Engineer: The target is acyl carrier protein from Streptomyces: MSQDQIFQTLKEVFVDVVPEVEIDRITLQDSMRDLGANSIDRAEIITETMEQLDIALPMVSFAEARNIGDIVAVLAGEGA
The starting nanobody, numbered sequentially along its chain, is: QVQLQESGGGLVQPGGSLRLSCAASGYTSLGGTDNWVRQAPGEGREWVSGIRLLFGKTWYADSVKGRFTIARDNVKNTLYLLMDSLKSDDTAVYYCARAKFRRRPPGEYEYWGQGTQVTVSS

Computed backbone of the complex, before any changes:
Amino acid sequence: MSQDQIFQTLKEVFVDVVPEVEIDRITLQDSMRDLGANSIDRAEIITETMEQLDIALPMVSFAEARNIGDIVAVLAGEGA
Amino acid sequence: QVQLQESGGGLVQPGGSLRLSCAASGYTSLGGTDNWVRQAPGEGREWVSGIRLLFGKTWYADSVKGRFTIARDNVKNTLYLLMDSLKSDDTAVYYCARAKFRRRPPGEYEYWGQGTQVTVSS
């Protein structure tokens, strides 16, 4: 599964969880916090994205991720 | 395969209340959303409200915010829409629909119920 496919799914989940954000504003360089997601929102976004992509990783896999690009890379199996 | 069945519609006076139910049978993944979508005579379908299955986050169209409440009973596998302060503009067939994301075009909903008629008339 490509990083682009993962990123598109993550963006859709993001705006479902944080509706104040426009999907077109979201970039790989953004942090979830700077876009307005609190720690509960972050967990919801990551977990729902994994469920929709049929990916199973522990949340600790995302502990070092600082921005959306890092999260996408972890989901793709390409590091943190 | 998921099957959805709505109930609870009827005739009510303006200012009245109704509770719609949507019983789900069959089982799929925990991801996605349950949604209420309505269609008035001669009009397109209008998204009303949605709820995330996994964490229960809820959303409402501006036209119903503060008057309608979406809820889900995980034990009964049943979706609800509590409608208060009903107006004639709320007259429509109400459908429950399941999708990956809320507020989707009709073609992106995986499962639809048959609909239940709500009529608000004096």

Analyst: Every structure and change in binding here is computed, not measured.

Engineer: What do K57->Q, F101->Y and R104->Y do to the strength of the complex? On the target, K57 contacts V17, F101 lies against E12, V13, D16 and Q52, and R104 forms a salt bridge with E12.

Analyst: They are predicted to weaken it, so the start remains the reference. No reliable pose emerges, though removing two positive charges may hurt against this acidic surface.

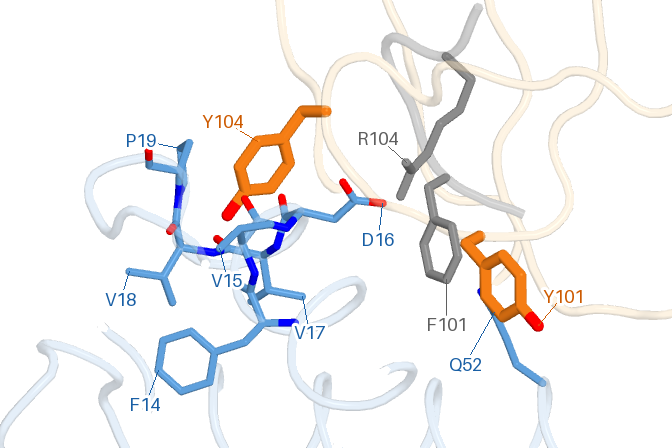
F101->Y and R104->Y near target D16, P19 and Q52, with old side chains gray, new ones orange and target residues blue. The close-ups each come from a single predicted structure, whose polar contacts are dashed; only those that persist from model to model count as bonds in the text.

Engineer: F55->G and W59->N replace rings that touch target E44 and T47, and D16, respectively. Claim: this variant beats the reference. Agree or disagree?

Analyst: Disagree; predicted binding is worse. Its placement is uncertain, but losing both rings probably leaves less surface to bury.

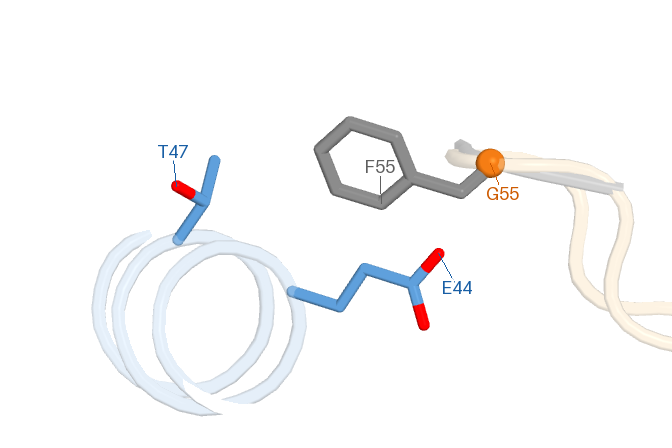
F55->G beside target E44 and T47.

Engineer: What is your verdict on G32->R with K100->N: help, hindrance or neither? The old backbones hydrogen-bond to target E48 and Q52, respectively.

Analyst: A predicted hindrance. There is no trustworthy structure, but arginine may not fit where glycine approaches the helix.

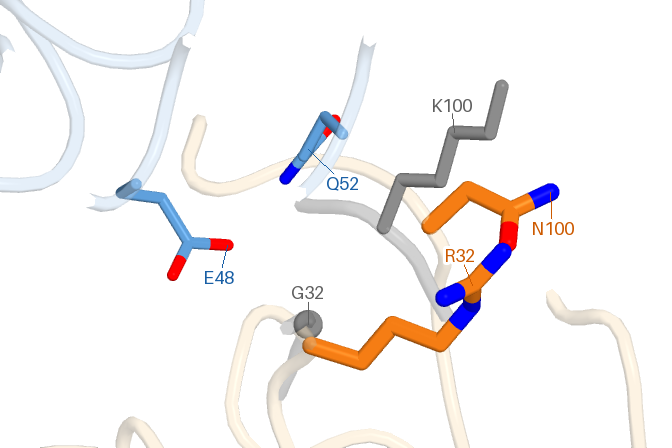
K100->N and G32->R near target E48 and Q52.

Engineer: What do K57->R, W59->Y, K100->R and R102->S do to the complex? K57 touches target V17, K100 meets Q52, and W59 and R102 hydrogen-bond with D16.

Analyst: They strengthen it in the model, and all four enter the reference. R57 keeps V17 and adds salt bridges to target D41 and E44, R100 gains a hydrogen bond to Q52, and both D16 bonds survive. Binder R103 also pairs with D16. Arginine's broad charged tip may reach more partners than lysine's, though no mutation can be credited alone.

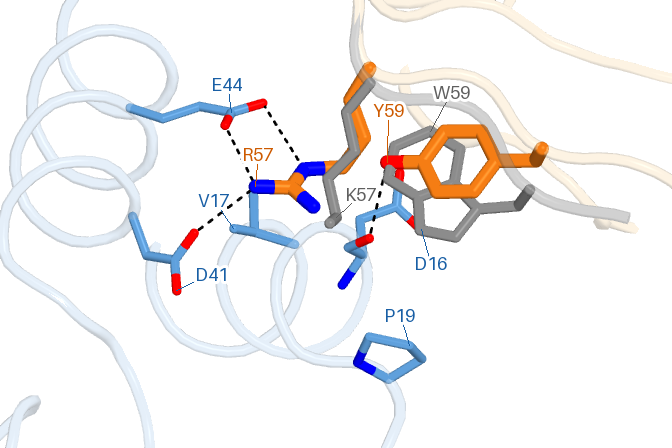
K57->R and W59->Y near target D16, V17, D41 and E44.

Engineer: Binder L54 now rests on target T47, E48 and E51, while R100 bonds to Q52. Claim: L54->F with R100->K binds better. Do you agree?

Analyst: No, it is expected to bind worse. F54 touches only T47, K100 lacks the extra bond to Q52, and binder L30 leaves E51. Either mutation could be responsible.

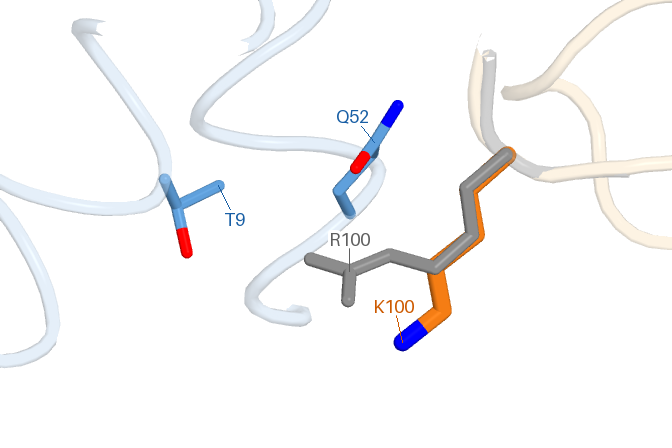
R100->K beside target T9 and Q52.

Engineer: Do L30->I, G31->V, L54->F and F55->S help or hinder? L30 touches target E51, and G31 grazes E48 and E51. L54 covers T47, E48 and E51, and F55 covers A43, E44 and T47.

Analyst: They hinder predicted binding. V31 settles against T47, E48 and E51, while F54 and S55 both meet E44. I30 has no stable contact, and binder G32 loses its bond to E48. The branched valine may be displacing CDR1, the first binding loop.

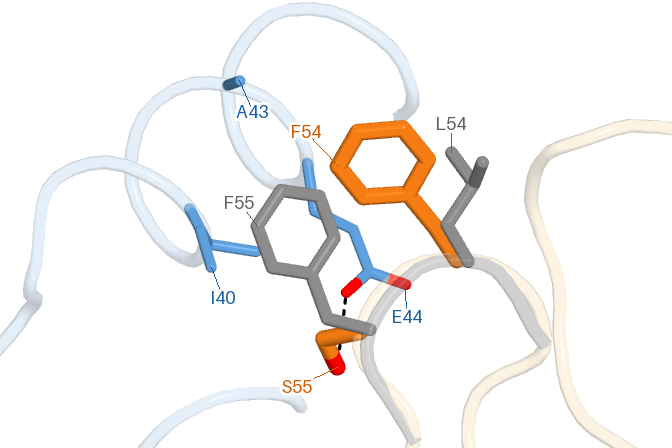
L54->F and F55->S near target I40, A43 and E44.

Engineer: Binder Y59 and S102 both hydrogen-bond with target D16, and Y59 also leans on it. How do Y59->W and S102->R affect the complex?

Analyst: They are predicted to strengthen it, and both carry forward. W59 stays against D16 without the hydrogen bond, R102 adds packing to its backbone bond, and binder L30 gains a backbone bond to target E51. The added positive charge plausibly suits this acidic patch.

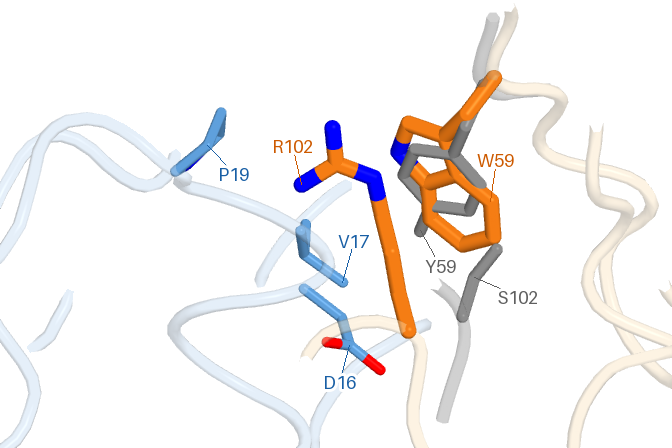
Y59->W and S102->R near target D16, V17 and P19.

Engineer: Claim: L30->I, L54->F and F55->S improve on this reference. L30 currently holds target E51, L54 touches T47, and F55 touches E44 and T47. Agree or disagree?

Analyst: Disagree; computed binding is far worse. F54 adds E51 and S55 hydrogen-bonds to E44, but I30 loses the backbone bond to E51, and binder R57 leaves V17. A small polar group may be poor compensation for the ring at 55.

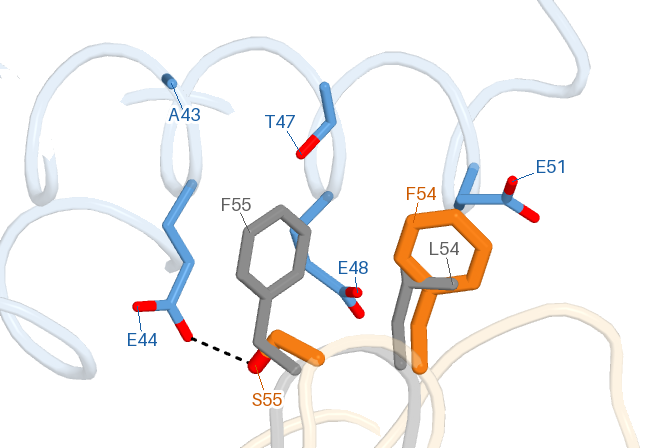
L54->F and F55->S along target E44, T47 and E51.

Engineer: Could you give a verdict on L30->I, G32->A and R103->W? The L30 and G32 backbones bond to target E51 and E48. R103 pairs with E12 and touches V15 and I23.

Analyst: A large predicted hindrance, with no dependable pose. The lost salt bridge or crowding at 32 could contribute.

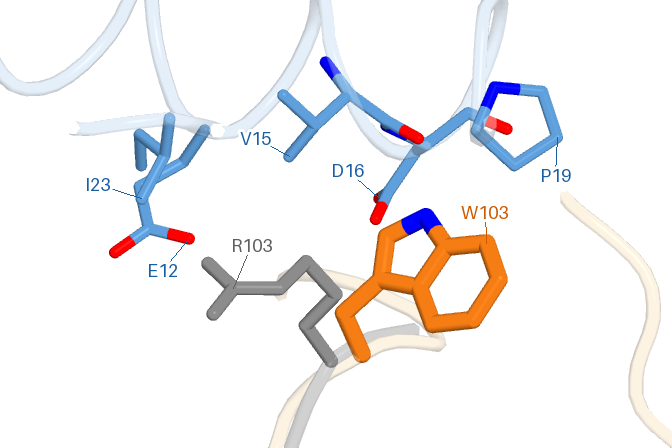
R103->W near target E12, V15 and I23.

Engineer: What happens to the complex with F55->V and R102->K? F55 sits on target E44 and T47, and R102 on D16.

Analyst: It is predicted to weaken greatly. The model cannot place the binder confidently. Lysine keeps the charge, so side-chain size or shape may matter at one or both sites.

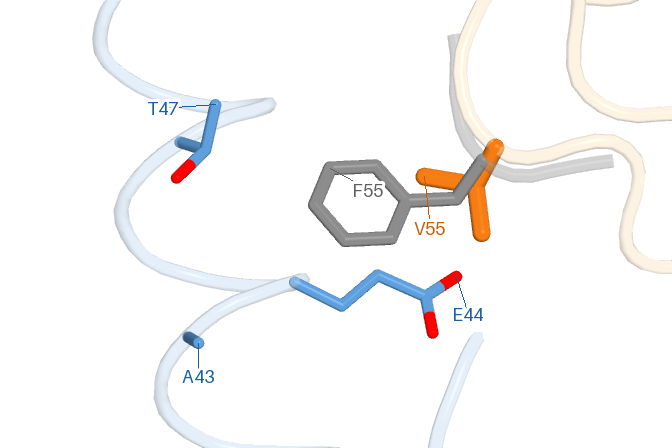
F55->V beside target A43, E44 and T47.

Engineer: Take those same residues and contacts, with F55->S and R102->S instead. Would you agree that this binds better?

Analyst: No, far worse by prediction. The binder shifts, S55 meets target I40, and S102 has no lasting contact. Binder L30 and G32 lose their backbone bonds too, suggesting that the replaced side chains help position the whole interface.

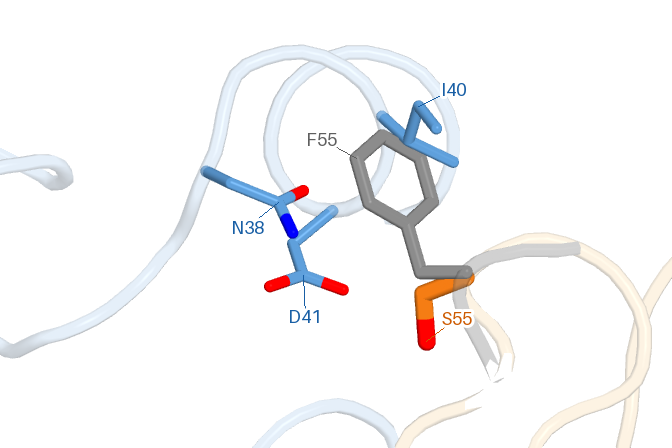
F55->S near target N38, I40 and D41.

Engineer: Are S29->R, G31->A and L54->F a help, a hindrance or neither? S29 only brushes target E51, G31 brushes E48 and E51, and L54 rests on T47.

Analyst: A large predicted help, making this the reference. R29 reaches target D54, A31 fits against E51 and Q52, and F54 spans T47 and E51. Binder R52 trades its E48 salt bridge for one with E44, and F55 trades T47 for I40. Turning glancing contacts into packing probably helps. F54 also appears in losing variants, so its value may depend on its neighbours.

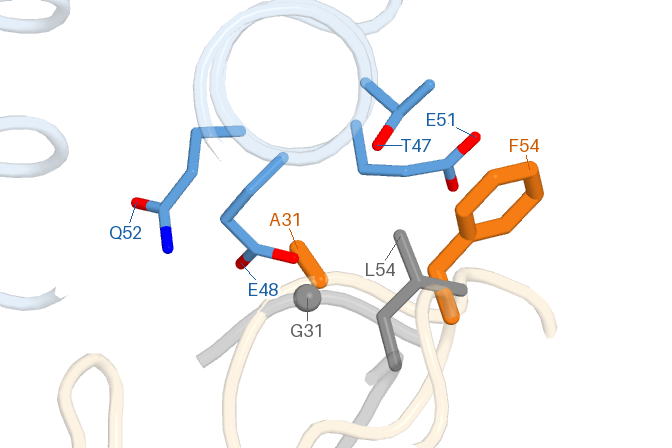
L54->F and G31->A near target T47, E51 and Q52.

Engineer: What do R29->S, A31->F and R52->K do to binding strength? R29 touches target D54, A31 touches E51 and Q52, and R52 bridges D16 and E44 while lying against E48.

Analyst: They sharply reduce it in the prediction, leaving no convincing pose. Phenylalanine may be too large at 31, and lysine may not span both acids.

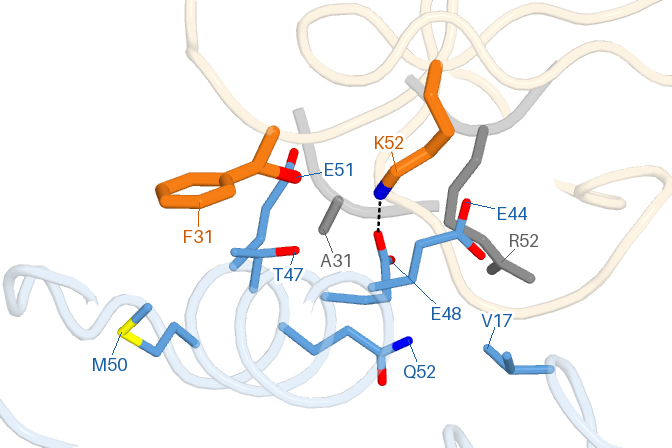
R52->K and A31->F near target E44, E48, E51 and Q52.

Engineer: Claim: L30->K, A31->V and R52->S make a better binder. L30 now just skims target E48 and E51, and the other two sit as before. Agree?

Analyst: Disagree; expected binding is far worse. The geometry is unresolved, but serine has neither the reach nor the charge for R52's salt bridges.

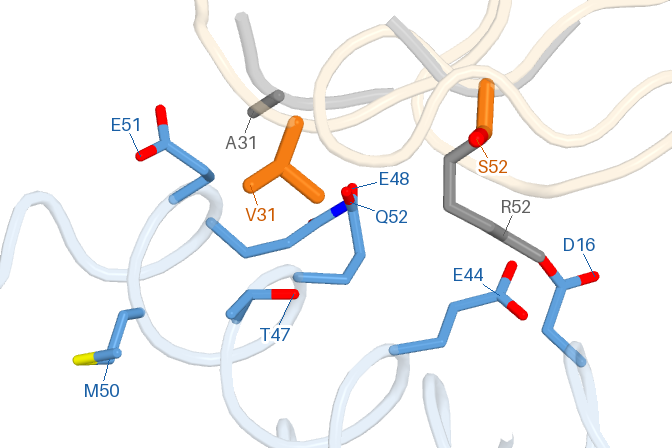
A31->V and R52->S near target D16, E44, E51 and Q52.

Engineer: What is your verdict on R29->N with R52->K, which alter the contact with target D54 and the bridges to D16 and E44?

Analyst: A major predicted hindrance, without a settled pose. Binder A31 is intact here, so the loss points to one or both arginines.

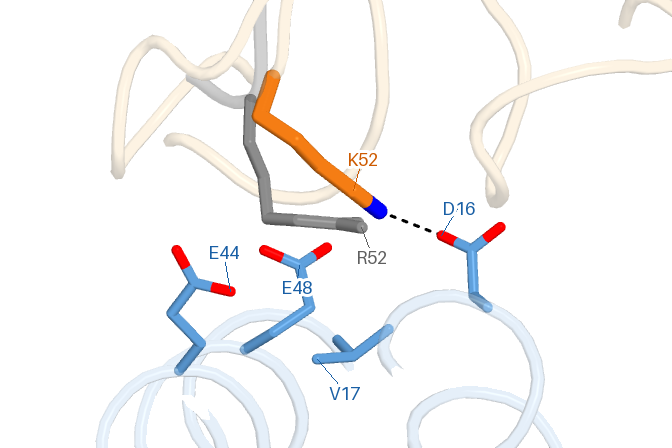
R52->K among target D16, V17, E44 and E48.

Engineer: How does the complex fare with R29->G and F101->R? R29 meets target D54, and F101 covers E12, V13, D16 and Q52.

Analyst: It is modelled as much weaker, and its arrangement is unclear. Despite the nearby acids, the site around V13 may prefer a ring, and glycine may loosen CDR1.

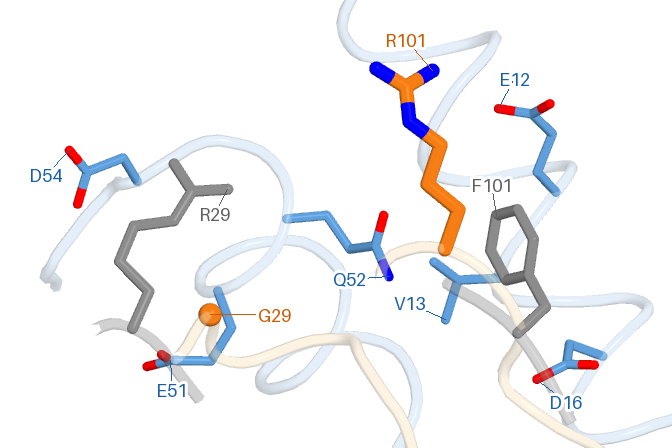
F101->R and R29->G near target E12, V13, Q52 and D54.

Engineer: Claim: R52->Y, F55->M and R103->K beat the reference. R52 bridges target D16 and E44, F55 covers I40, A43 and E44, and R103 bonds to D16 and touches P19. Agree or disagree?

Analyst: Disagree; predicted binding is far worse. Y52 hydrogen-bonds to D16 but forms no salt bridges, M55 lies on V17 and E44, and K103 finds no consistent partner. The lost charge pairing is a likely contributor.

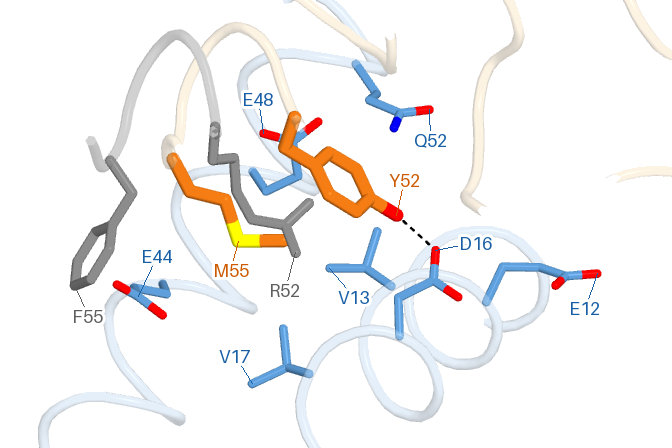
R52->Y and F55->M near target D16, V17, E44 and E48.

Engineer: Would A31->R with R57->Y help or hinder? A31 sits against target E51 and Q52, and R57 pairs with D41 and E44.

Analyst: They greatly hinder computed binding. With no credible pose, I can only infer that tyrosine forfeits the salt bridges and arginine crowds position 31.

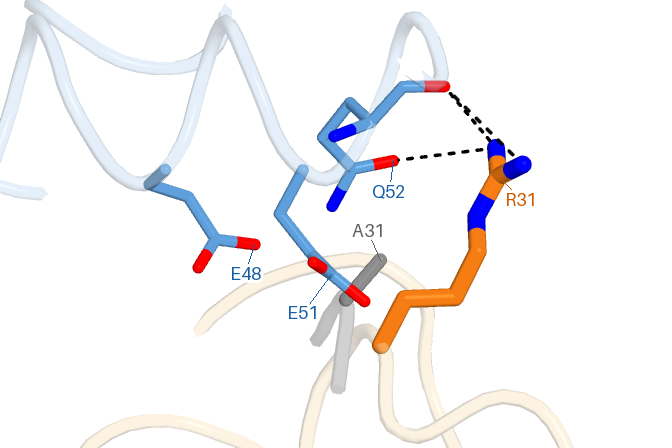
A31->R beside target E48, E51 and Q52.

Engineer: What do G32->V, R100->K, R102->N and R103->L do to the complex? G32 bonds to target E48, R100 to E12 and Q52, and R102 and R103 to D16.

Analyst: They are predicted to weaken it severely. No firm structure shows why, but valine may obstruct the backbone's approach while CDR3 loses positive charge.

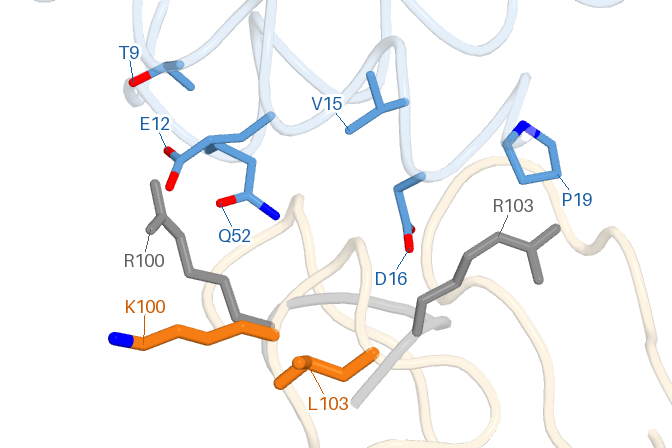
R103->L and R100->K near target E12, D16, P19 and Q52.

Engineer: Which design comes out best overall?

Analyst: The one carrying S29->R, G31->A, L54->F, K57->R and K100->R. It has a confidently modelled interface and is predicted to bind far better than the start: QVQLQESGGGLVQPGGSLRLSCAASGYTRLAGTDNWVRQAPGEGREWVSGIRLFFGRTWYADSVKGRFTIARDNVKNTLYLLMDSLKSDDTAVYYCARARFRRRPPGEYEYWGQGTQVTVSS

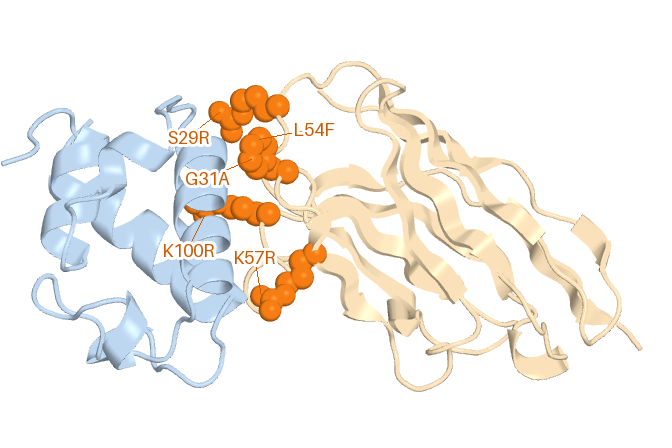
The final complex, with the target pale blue, the binder pale orange and side chains that differ from the start as orange spheres.

Engineer: What does this target want from a binder?

Analyst: The predictions favor arginines facing its acids and aromatic rings against its helices, though mutations always come in groups, so individual roles are inferred.

In CDR2, they favor R52 between target D16 and E44, R57 at D41 and E44, F54 over T47 and E51, and F55 over I40, A43 and E44. In CDR3, they favor R100 at target E12 and Q52, F101 around V13, and R102 and R103 beside D16. In CDR1, they favor R29 reaching target D54, alanine at 31 against E51 and Q52, and glycine at 32 with its backbone bonded to E48.

They argue against anything larger at binder positions 31 and 32, replacing F55 or F101, and stripping positive charge from CDR3. Nor is lysine a safe substitute for arginine: every variant with that swap is predicted to bind worse.